User: A lone histidine sits among the leucines, valines and isoleucines of a mostly helical site on a phytochrome sensor protein from Spiribacter. I want to compare variants of an 82-residue minibinder against it.

Target: MSGQTGESATPEHPIDEQAVLDYLRAHPELLQRHPDLVGQIDVPHPTGGVTSLIEYQVSILREENHALAERLDQLLQVARDNDRLVEQIHRFTLELLAANDLDSVLMAIRDGLRHDFRADVVEVILIGESLGAAGAPVLAPDDPRAQQLEDTFPGDQPVLGALDAEHRGLIFGDQADGLGSVAVIPMDEPPVRGFIAIGSRDADRYHGEQGTIFLGQLGALAARVLRRSSVGE

Starting binder: HLSEPEIIRNVFILKMAKTLVLLVRIIIKKGGPADDDTVDILKYFFDELAKQVSPEFNKILNEIKKEFDEAIEKLKEVMRKN

Folding the sequences together gives this model.
């Protein structure tokens, strides 16, 4: 059997397949009005057999139902993962707002990222005049490391991924060994400048659009809270 | 007309914005010290989230913003009494 679709067309004017499809979609009752046609239409099977139109329709609907069920499961998993991230940002925000000085803010940043975001290493690097902060390196703006960091990460968005060994060493120094993925989060809320960096031994930990949005909001929040604490000098 | 990833992204942002409303309510309920800097930080955070929401979600965003503004005004009222 050839797949000649022209048999449904008259010899004088060929039938446009799209028009037939559009007509069938617009008139779902057509096949109901012609049940003898439905019973007589055979659909070629890819392996050479034939099946009735009804059996073929059931097969297509079953495949579509399965695909939709799988997609629903995927969306539910994304939603559960996103709910977990929202809860983490809620708790992290509460801890940051409760902190009243630079040391407490830096502790809250480190603890929150290690505990709630499961970071194996956390680095906070401040650039500028001395802020009096404990536990964070403060680099002069003309420091070669500060210049290299700002040249490497010039944007205002987090950078996520494996990064090469040079960039991992720039951020984490001796702690860079064994890190499979990192996130570098810029802070630019004058006079606060710098970076929050987190690293994980798991190469797949820090990626994806939701992770970027989450970390961007954390960076913006952390910069603002650090600014509040530094202005009190 | 938004793709599924865009819908998921916007829902995530809106959930974060709603969590800020709940956080303000927690600060009010616990009676902890809050100052003008705390209010400014919370508004800043909300505004940054709101900028990322697609126009198709403006109705939902505006409802959350109304709740947020009401919670912030109540927080300011509590601050004046302390």
């Amino acid at each position: 059997m050839s797949g000649q679709t022209g048999e449904s067309a008259t010899p004088e004017h060929p039938i446009d397949e799209q028009a037939v499809l559009d007509y069938l979609r617009a008139h779902p009752e057509l096949l109901q009005r012609h049940p003898d046609l439905v019973g007589q239409i055979d659909v070629p099977h890819p392996t050479g057999g034939v099946t009735s139109l009804i059996e073929y329709q059931v097969s297509i609907l079953r495949e579509e139902n399965h695909a939709l069920a799988e997609r629903l499961d995927q969306l539910l998993q994304v939603a559960r993962d996103n709910d977990r991230l929202v809860e983490q940002i809620h708790r992290f925000t509460l801890e940051l707002l409760a902190a009243n000085d630079l040391d407490s803010v830096l502790m809250a940043i480190r603890d929150g990222l290690r505990h709630d975001f499961r970071a194996d290493v956390v680095e906070v690097i401040l650039i500028g005049e001395s802020l009096g902060a404990a536990g964070a390196p403060v680099l002069a703006p003309d420091d070669p490391r500060a210049q290299q960091l700002e040249d490497t990460f010039p944007g205002d968005q987090p950078v996520l991924g494996a990064l090469d060994a040079e960039h991992r060493g720039l951020i984490f120094g001796d702690q860079a060994d064994g890190l499979g993925s990192v996130a570098v989060i810029p802070m630019d809320e004058p006079p606060v400048r710098g970076f929050i960096a987190i690293g994980s031994r798991d190469a797949d930990r820090y990626h994806g659009e939701q992770g970027t949005i989450f970390l961007g909001q954390l960076g913006a929040l952390a910069a603002r809270v650090l600014r509040r604490s530094s202005v009190g000098e | 007309h938004l793709s599924e990833p865009e819908i998921i992204r916007n829902v995530f942002i809106l959930k974060m914005a709603k969590t800020l409303v709940l956080l303000v309510r927690i600060i009010i309920k616990k009676g902890g010290p809050a100052d003008d800097d705390t209010v400014d930080i919370l508004k800043y955070f909300f505004d940054e989230l709101a900028k990322q929401v697609s126009p198709e979600f403006n109705k939902i965003l505006n409802e959350i913003k109304k709740e947020f503004d009401e919670a912030i005004e109540k927080l300011k009222e509590v601050m004046r009494k302390n």

Expert: All structures and outcomes here come from computer prediction, and none is measured in an experiment. Each trial is compared with the current lead, initially the starting binder.

User: Glu4, in the binder's first helix, forms a salt bridge with target Arg71. Is predicted binding weaker or stronger with E4K?

Expert: Weaker, in the prediction. The variant has no reliable pose, but lysine probably turns an attraction to Arg71 into repulsion.

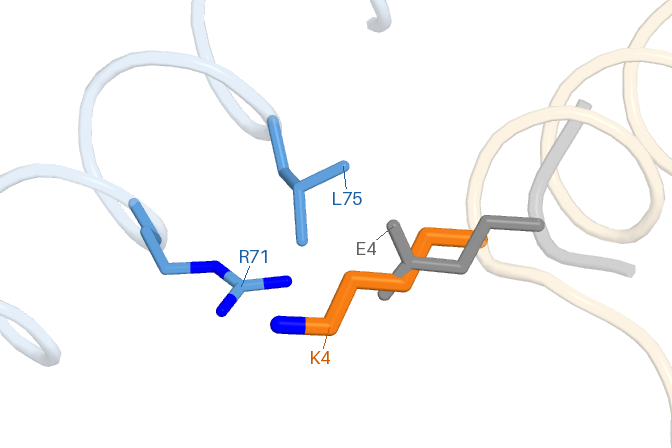
E4K beside target Arg71 and Leu75, with the old side chain gray, the new one orange and target residues blue. Dashes in these pictures mark polar contacts in a single prediction; some don't hold up in repeat predictions, and the text doesn't count them.

User: Binder Met16, in the first helix, rests on target Ile89 and Gln217, while loop residue Asp35 grazes target Arg228. Could M16R+D35T give a tighter hold?

Expert: No, a far looser hold is predicted, with no dependable placement. Burying a charge beside Ile89 may be costly, though the swaps are not separated.

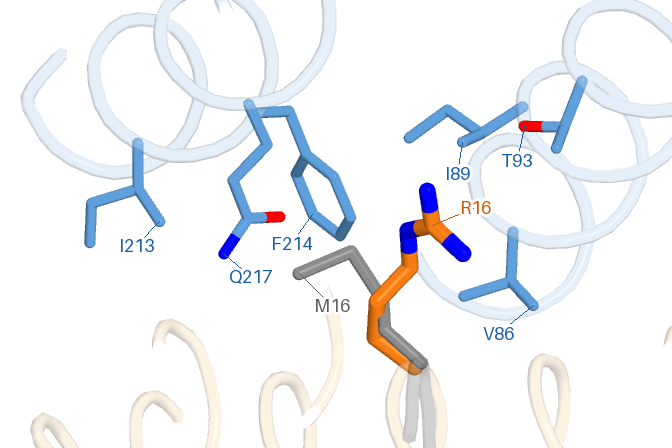
M16R among target Val86, Ile89, Phe214 and Gln217.

User: In the binder's first helix, Phe12 nestles among target Asn82, Leu85, Val86, Gln210 and Ile213. In the second, Asp40 brushes target Arg224. How does F12L+D40H compare with the current lead?

Expert: Its predicted affinity falls short, and its contacts are uncertain. Leucine may fill the ring's space incompletely, although D40H could contribute.

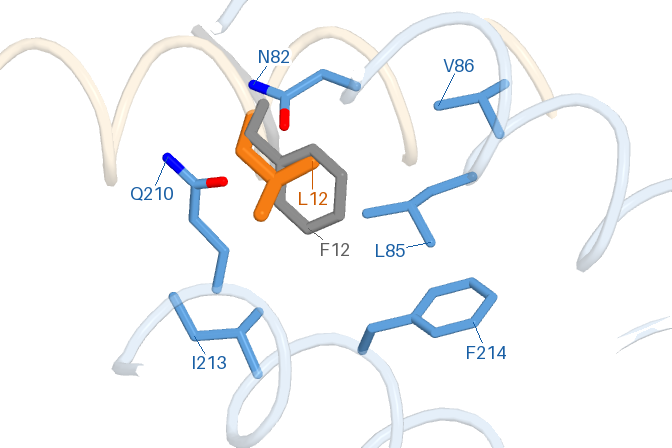
F12L with target Asn82, Leu85, Val86 and Ile213.

User: M16D+D37A replaces the binder methionine lying on target Ile89 and Gln217, and a second-helix aspartate against target Arg228. Is it expected to enhance or reduce affinity?

Expert: It is expected to reduce it greatly. No trustworthy pose emerges. A carboxylate would plausibly suit the greasy Ile89 poorly, but the two swaps' shares are unknown.

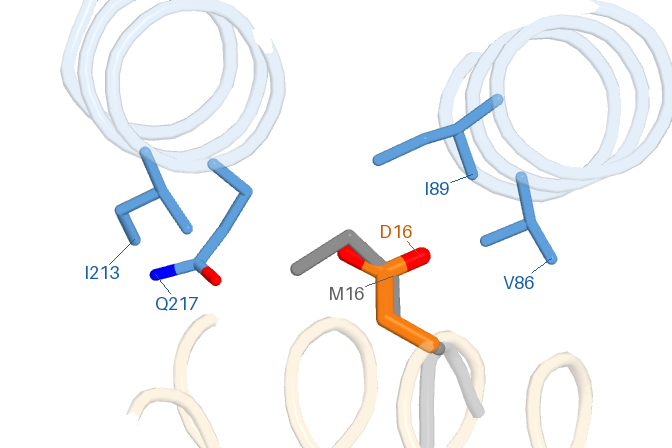
M16D, overlaid on the earlier design's pose, with target Val86, Ile89, Ile213 and Gln217.

User: Binder Glu48, in the second helix, hardly reaches target Gln217. Weaker or stronger with E48R?

Expert: Stronger, as modelled, so this becomes the current lead. Arg48 hydrogen-bonds to target Gln217 and lies against Ala220, while binder Tyr44 gains contact with target Glu189. Arginine's reach and hydrogen-bond donors probably engage a surface that glutamate only skims.

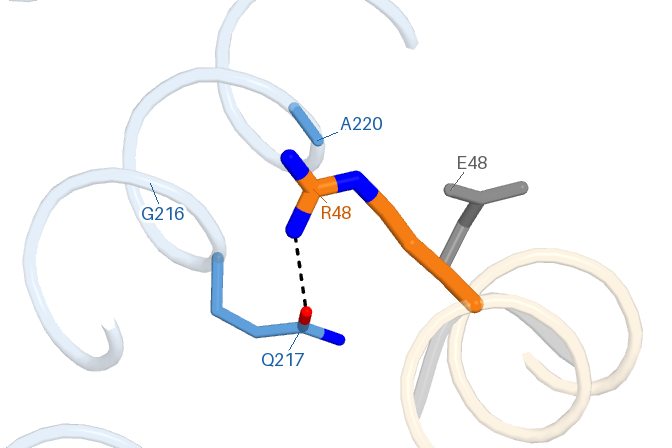
E48R near target Gly216, Gln217 and Ala220.

User: In this lead, binder Phe12 touches target Phe214 as well as its earlier neighbors. Could F12N tighten the hold?

Expert: No, the computed hold is far looser, and the pose is unresolved. This swap stands alone, so the loss belongs to position 12. A small, polar amide probably cannot replace the ring's broad nonpolar surface.

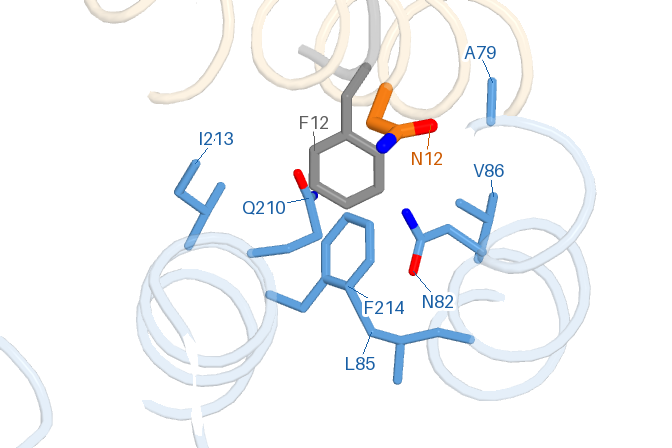
F12N amid target Asn82, Leu85, Val86, Ile213 and Phe214.

User: F12D+I41V changes that same ring and the binder's second-helix Ile41, which meets target Leu97, Arg224, Val225 and Arg228. How does it compare with the current lead?

Expert: It falls far short in predicted affinity, with no credible pose to inspect. Charge in the ring's largely hydrophobic pocket is a likely cause, though the shorter valine may also matter.

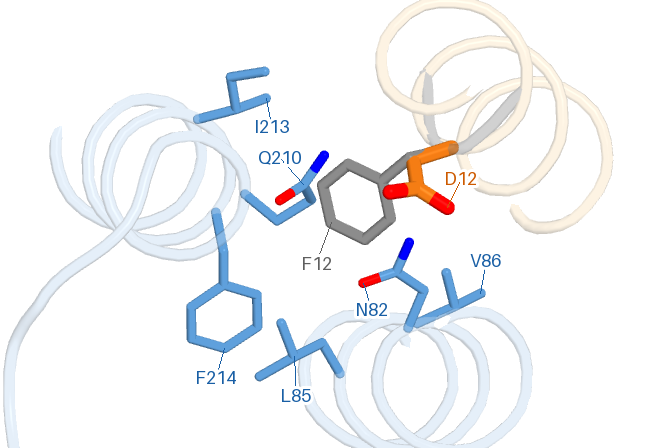
F12D, superimposed on the earlier design's pose, with target Leu85, Val86, Ile213 and Phe214.

User: Binder Leu23, in the first helix, sits against target His90, Thr93 and Leu94. Should L23V enhance or reduce affinity?

Expert: It is expected to enhance it, and L23V joins E48R in the current lead. Val23 keeps Thr93 and Leu94 but leaves His90. Binder Ile26 now reaches target Leu94, while binder Tyr44 loses target Glu189. The smaller side chain may let the helix settle closer.

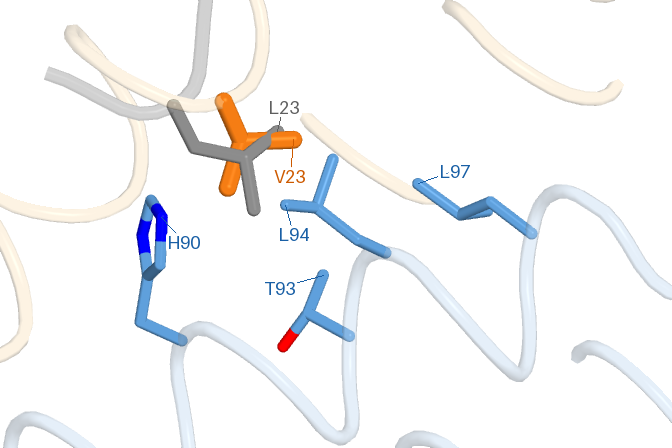
L23V facing target His90, Thr93, Leu94 and Leu97.

User: The binder's first-helix Thr19 touches target His90, and its second-helix Phe45 touches target Ile89, Gln217 and Leu221. Weaker or stronger with T19S+F45L?

Expert: Much stronger, by prediction, and both swaps are carried forward. Ser19 hydrogen-bonds to His90. Leu45 fits against target Ala220 and Leu221, with a backbone hydrogen bond to Gln217. Binder Met16, Val23 and Arg48 also pick up target Gln217, His90 and Gly216, respectively. Less bulk may seat both helices better, but neither swap can be credited alone.

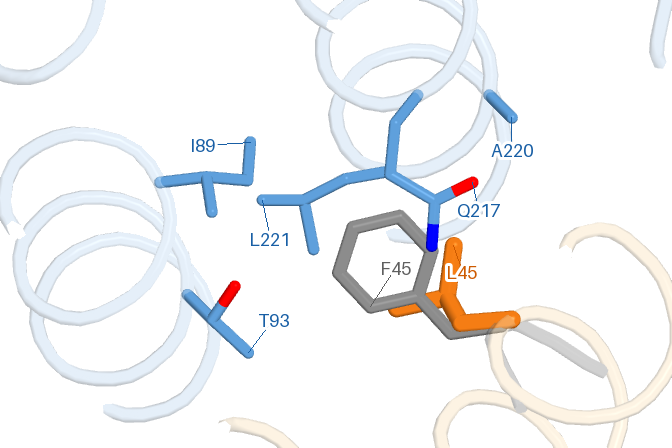
F45L beside target Ile89, Gln217, Ala220 and Leu221.

User: Binder Phe12 still occupies the pocket around target Leu85 and Ile213, and binder Ile41 still lies by target Leu97 and Val225. Could F12G+I41M give a tighter hold?

Expert: No, a much looser one is predicted. Met41 keeps isoleucine's partners, whereas Gly12 only skims target Val86 and Phe214. Binder Met16 shifts from target Ile89 to Phe214, and binder Val23 and Leu42 lose target His90 and Leu97, respectively. The emptied pocket seems the likelier cause, and glycine may also destabilize the helix.

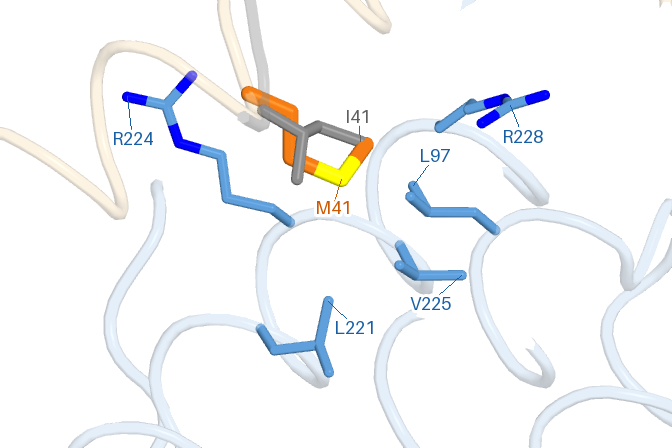
I41M with target Leu97, Arg224, Val225 and Arg228.

User: F12Q+T38W alters the same pocket residue plus the binder's second-helix Thr38, which touches target Leu97 and hydrogen-bonds to Arg228. How does it compare with the current lead?

Expert: Its modelled affinity falls far short. Gln12 contacts target Asn82 and Gln210, bonding to the latter's backbone, but gives up Leu85, Val86 and Ile213. Trp38 keeps Leu97 without the Arg228 bond, and among other shifts binder Ile41 loses target Val225. The new polar bond apparently cannot repay these losses.

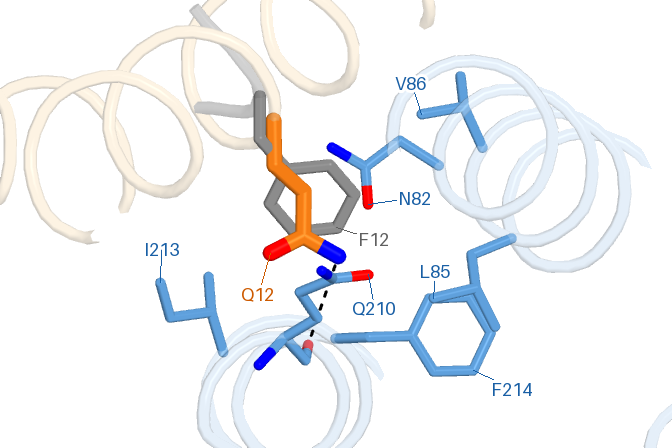
F12Q among target Asn82, Leu85, Val86, Gln210 and Ile213.

User: Binder Leu20, in the first helix, makes only glancing contact with target Thr93 and Gln217. Is L20V expected to enhance or reduce affinity?

Expert: It is expected to do neither, so the current lead stays. Val20 has no persistent target contact, and binder Tyr44 gains target Ala220. Position 20 seems peripheral.

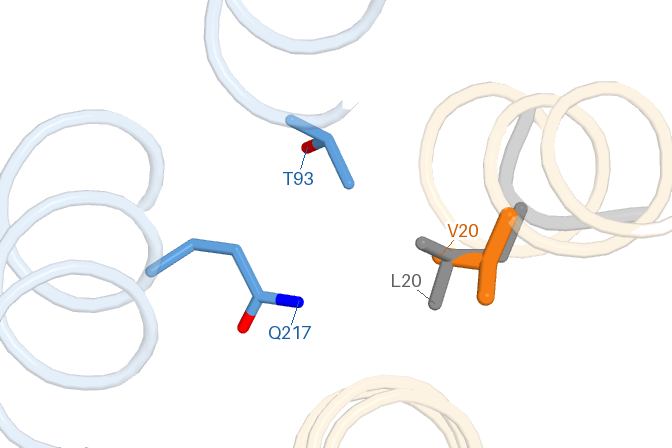
L20V near target Thr93 and Gln217.

User: Binder loop residues Gly32 and Ser54 have no stable contact with the target. Weaker or stronger with G32M+S54P?

Expert: Neither, as computed, and the pair is not kept. Met32 reaches target Leu94, while Pro54 stays off the interface. The contacts do not explain why that addition brings no gain.

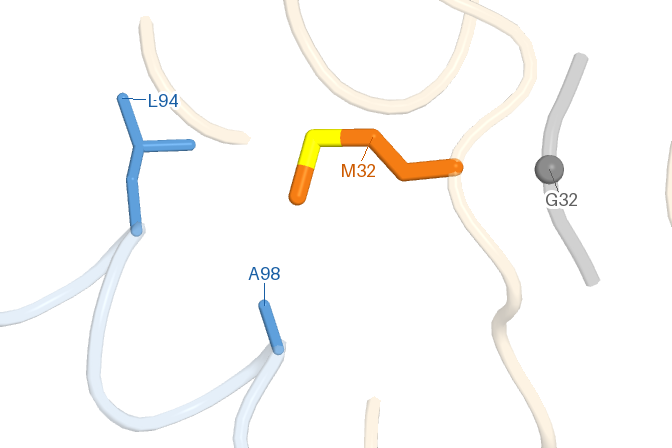
G32M beside target Leu94 and Ala98.

User: Binder Asp37 leans on target Arg228. Could D37G tighten the hold?

Expert: No, the predicted hold stays similar, and Asp37 is retained. Gly37 makes no lasting target contact, which suggests the aspartate contributes little.

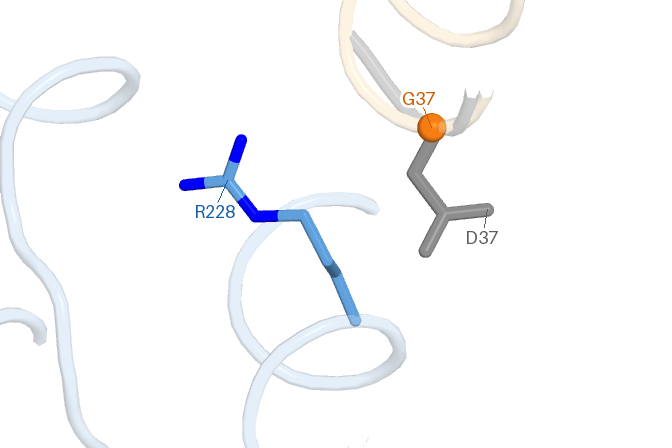
D37G next to target Arg228.

User: Binder Met16 lies against target Ile89 and Gln217. How does M16F compare with the current lead?

Expert: It falls short in predicted affinity. Phe16 keeps both partners and adds target Phe214, but binder Lys15 loses target Val86. A rigid ring may crowd a space that a flexible chain fits.

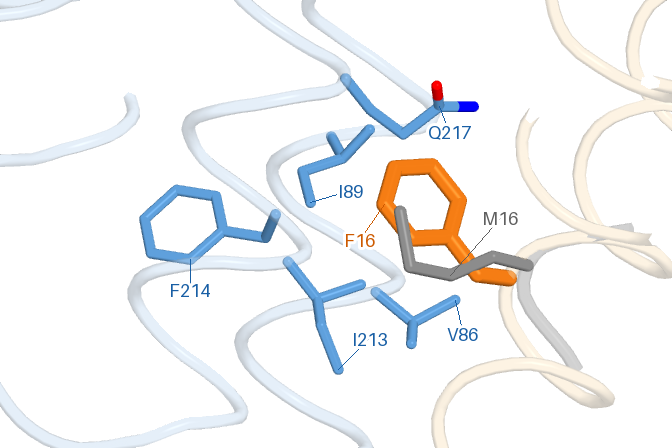
M16F with target Val86, Ile89, Phe214 and Gln217.

User: M16L+D37E changes that methionine and the binder aspartate resting on target Arg228. Should it enhance or reduce affinity?

Expert: Neither is expected, and the current lead stands. Leu16 touches target Val86 instead of Ile89 and Gln217, binder Lys15 loses Val86, and Glu37 keeps Arg228. A medium-sized aliphatic chain seems acceptable at position 16.

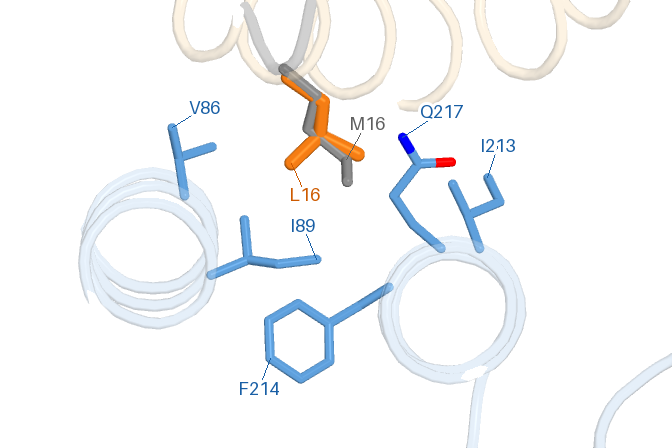
M16L amid target Val86, Ile89 and Gln217.

User: Which design ranks best overall?

Expert: The one carrying T19S+L23V+F45L+E48R, which is predicted to bind far better than the start.

Its sequence: HLSEPEIIRNVFILKMAKSLVLVVRIIIKKGGPADDDTVDILKYLFDRLAKQVSPEFNKILNEIKKEFDEAIEKLKEVMRKN

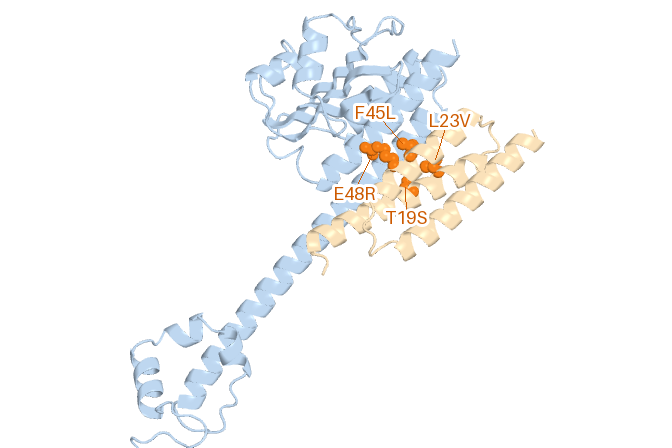
The whole final complex, with the target pale blue, the binder pale orange and side chains that differ from the start as orange spheres.

User: What does this target want from a binder?

Expert: The predictions favor two helices with a closely fitted hydrophobic center and polar partners around it. On the first, they favor Phe12 in the pocket lined by target Leu85, Val86 and Ile213, and methionine, or perhaps leucine, at binder position 16. Glu4 pairs with target Arg71, and compact Val23 suits target Thr93 and Leu94.

On the second helix, they favor a long hydrogen-bond donor, Arg48, toward target Gln217. Leu45 against target Leu221 and first-helix Ser19 bonding to target His90 are supported as a pair. Binder Thr38 and Ile41 cover target Leu97 and Arg228, though no trial isolates them.

The predictions argue against smaller or polar residues at binder position 12, lysine at 4, and an aromatic ring or, probably, a charge at 16. The swaps tried at 20, 32, 37 and 54 make little computed difference.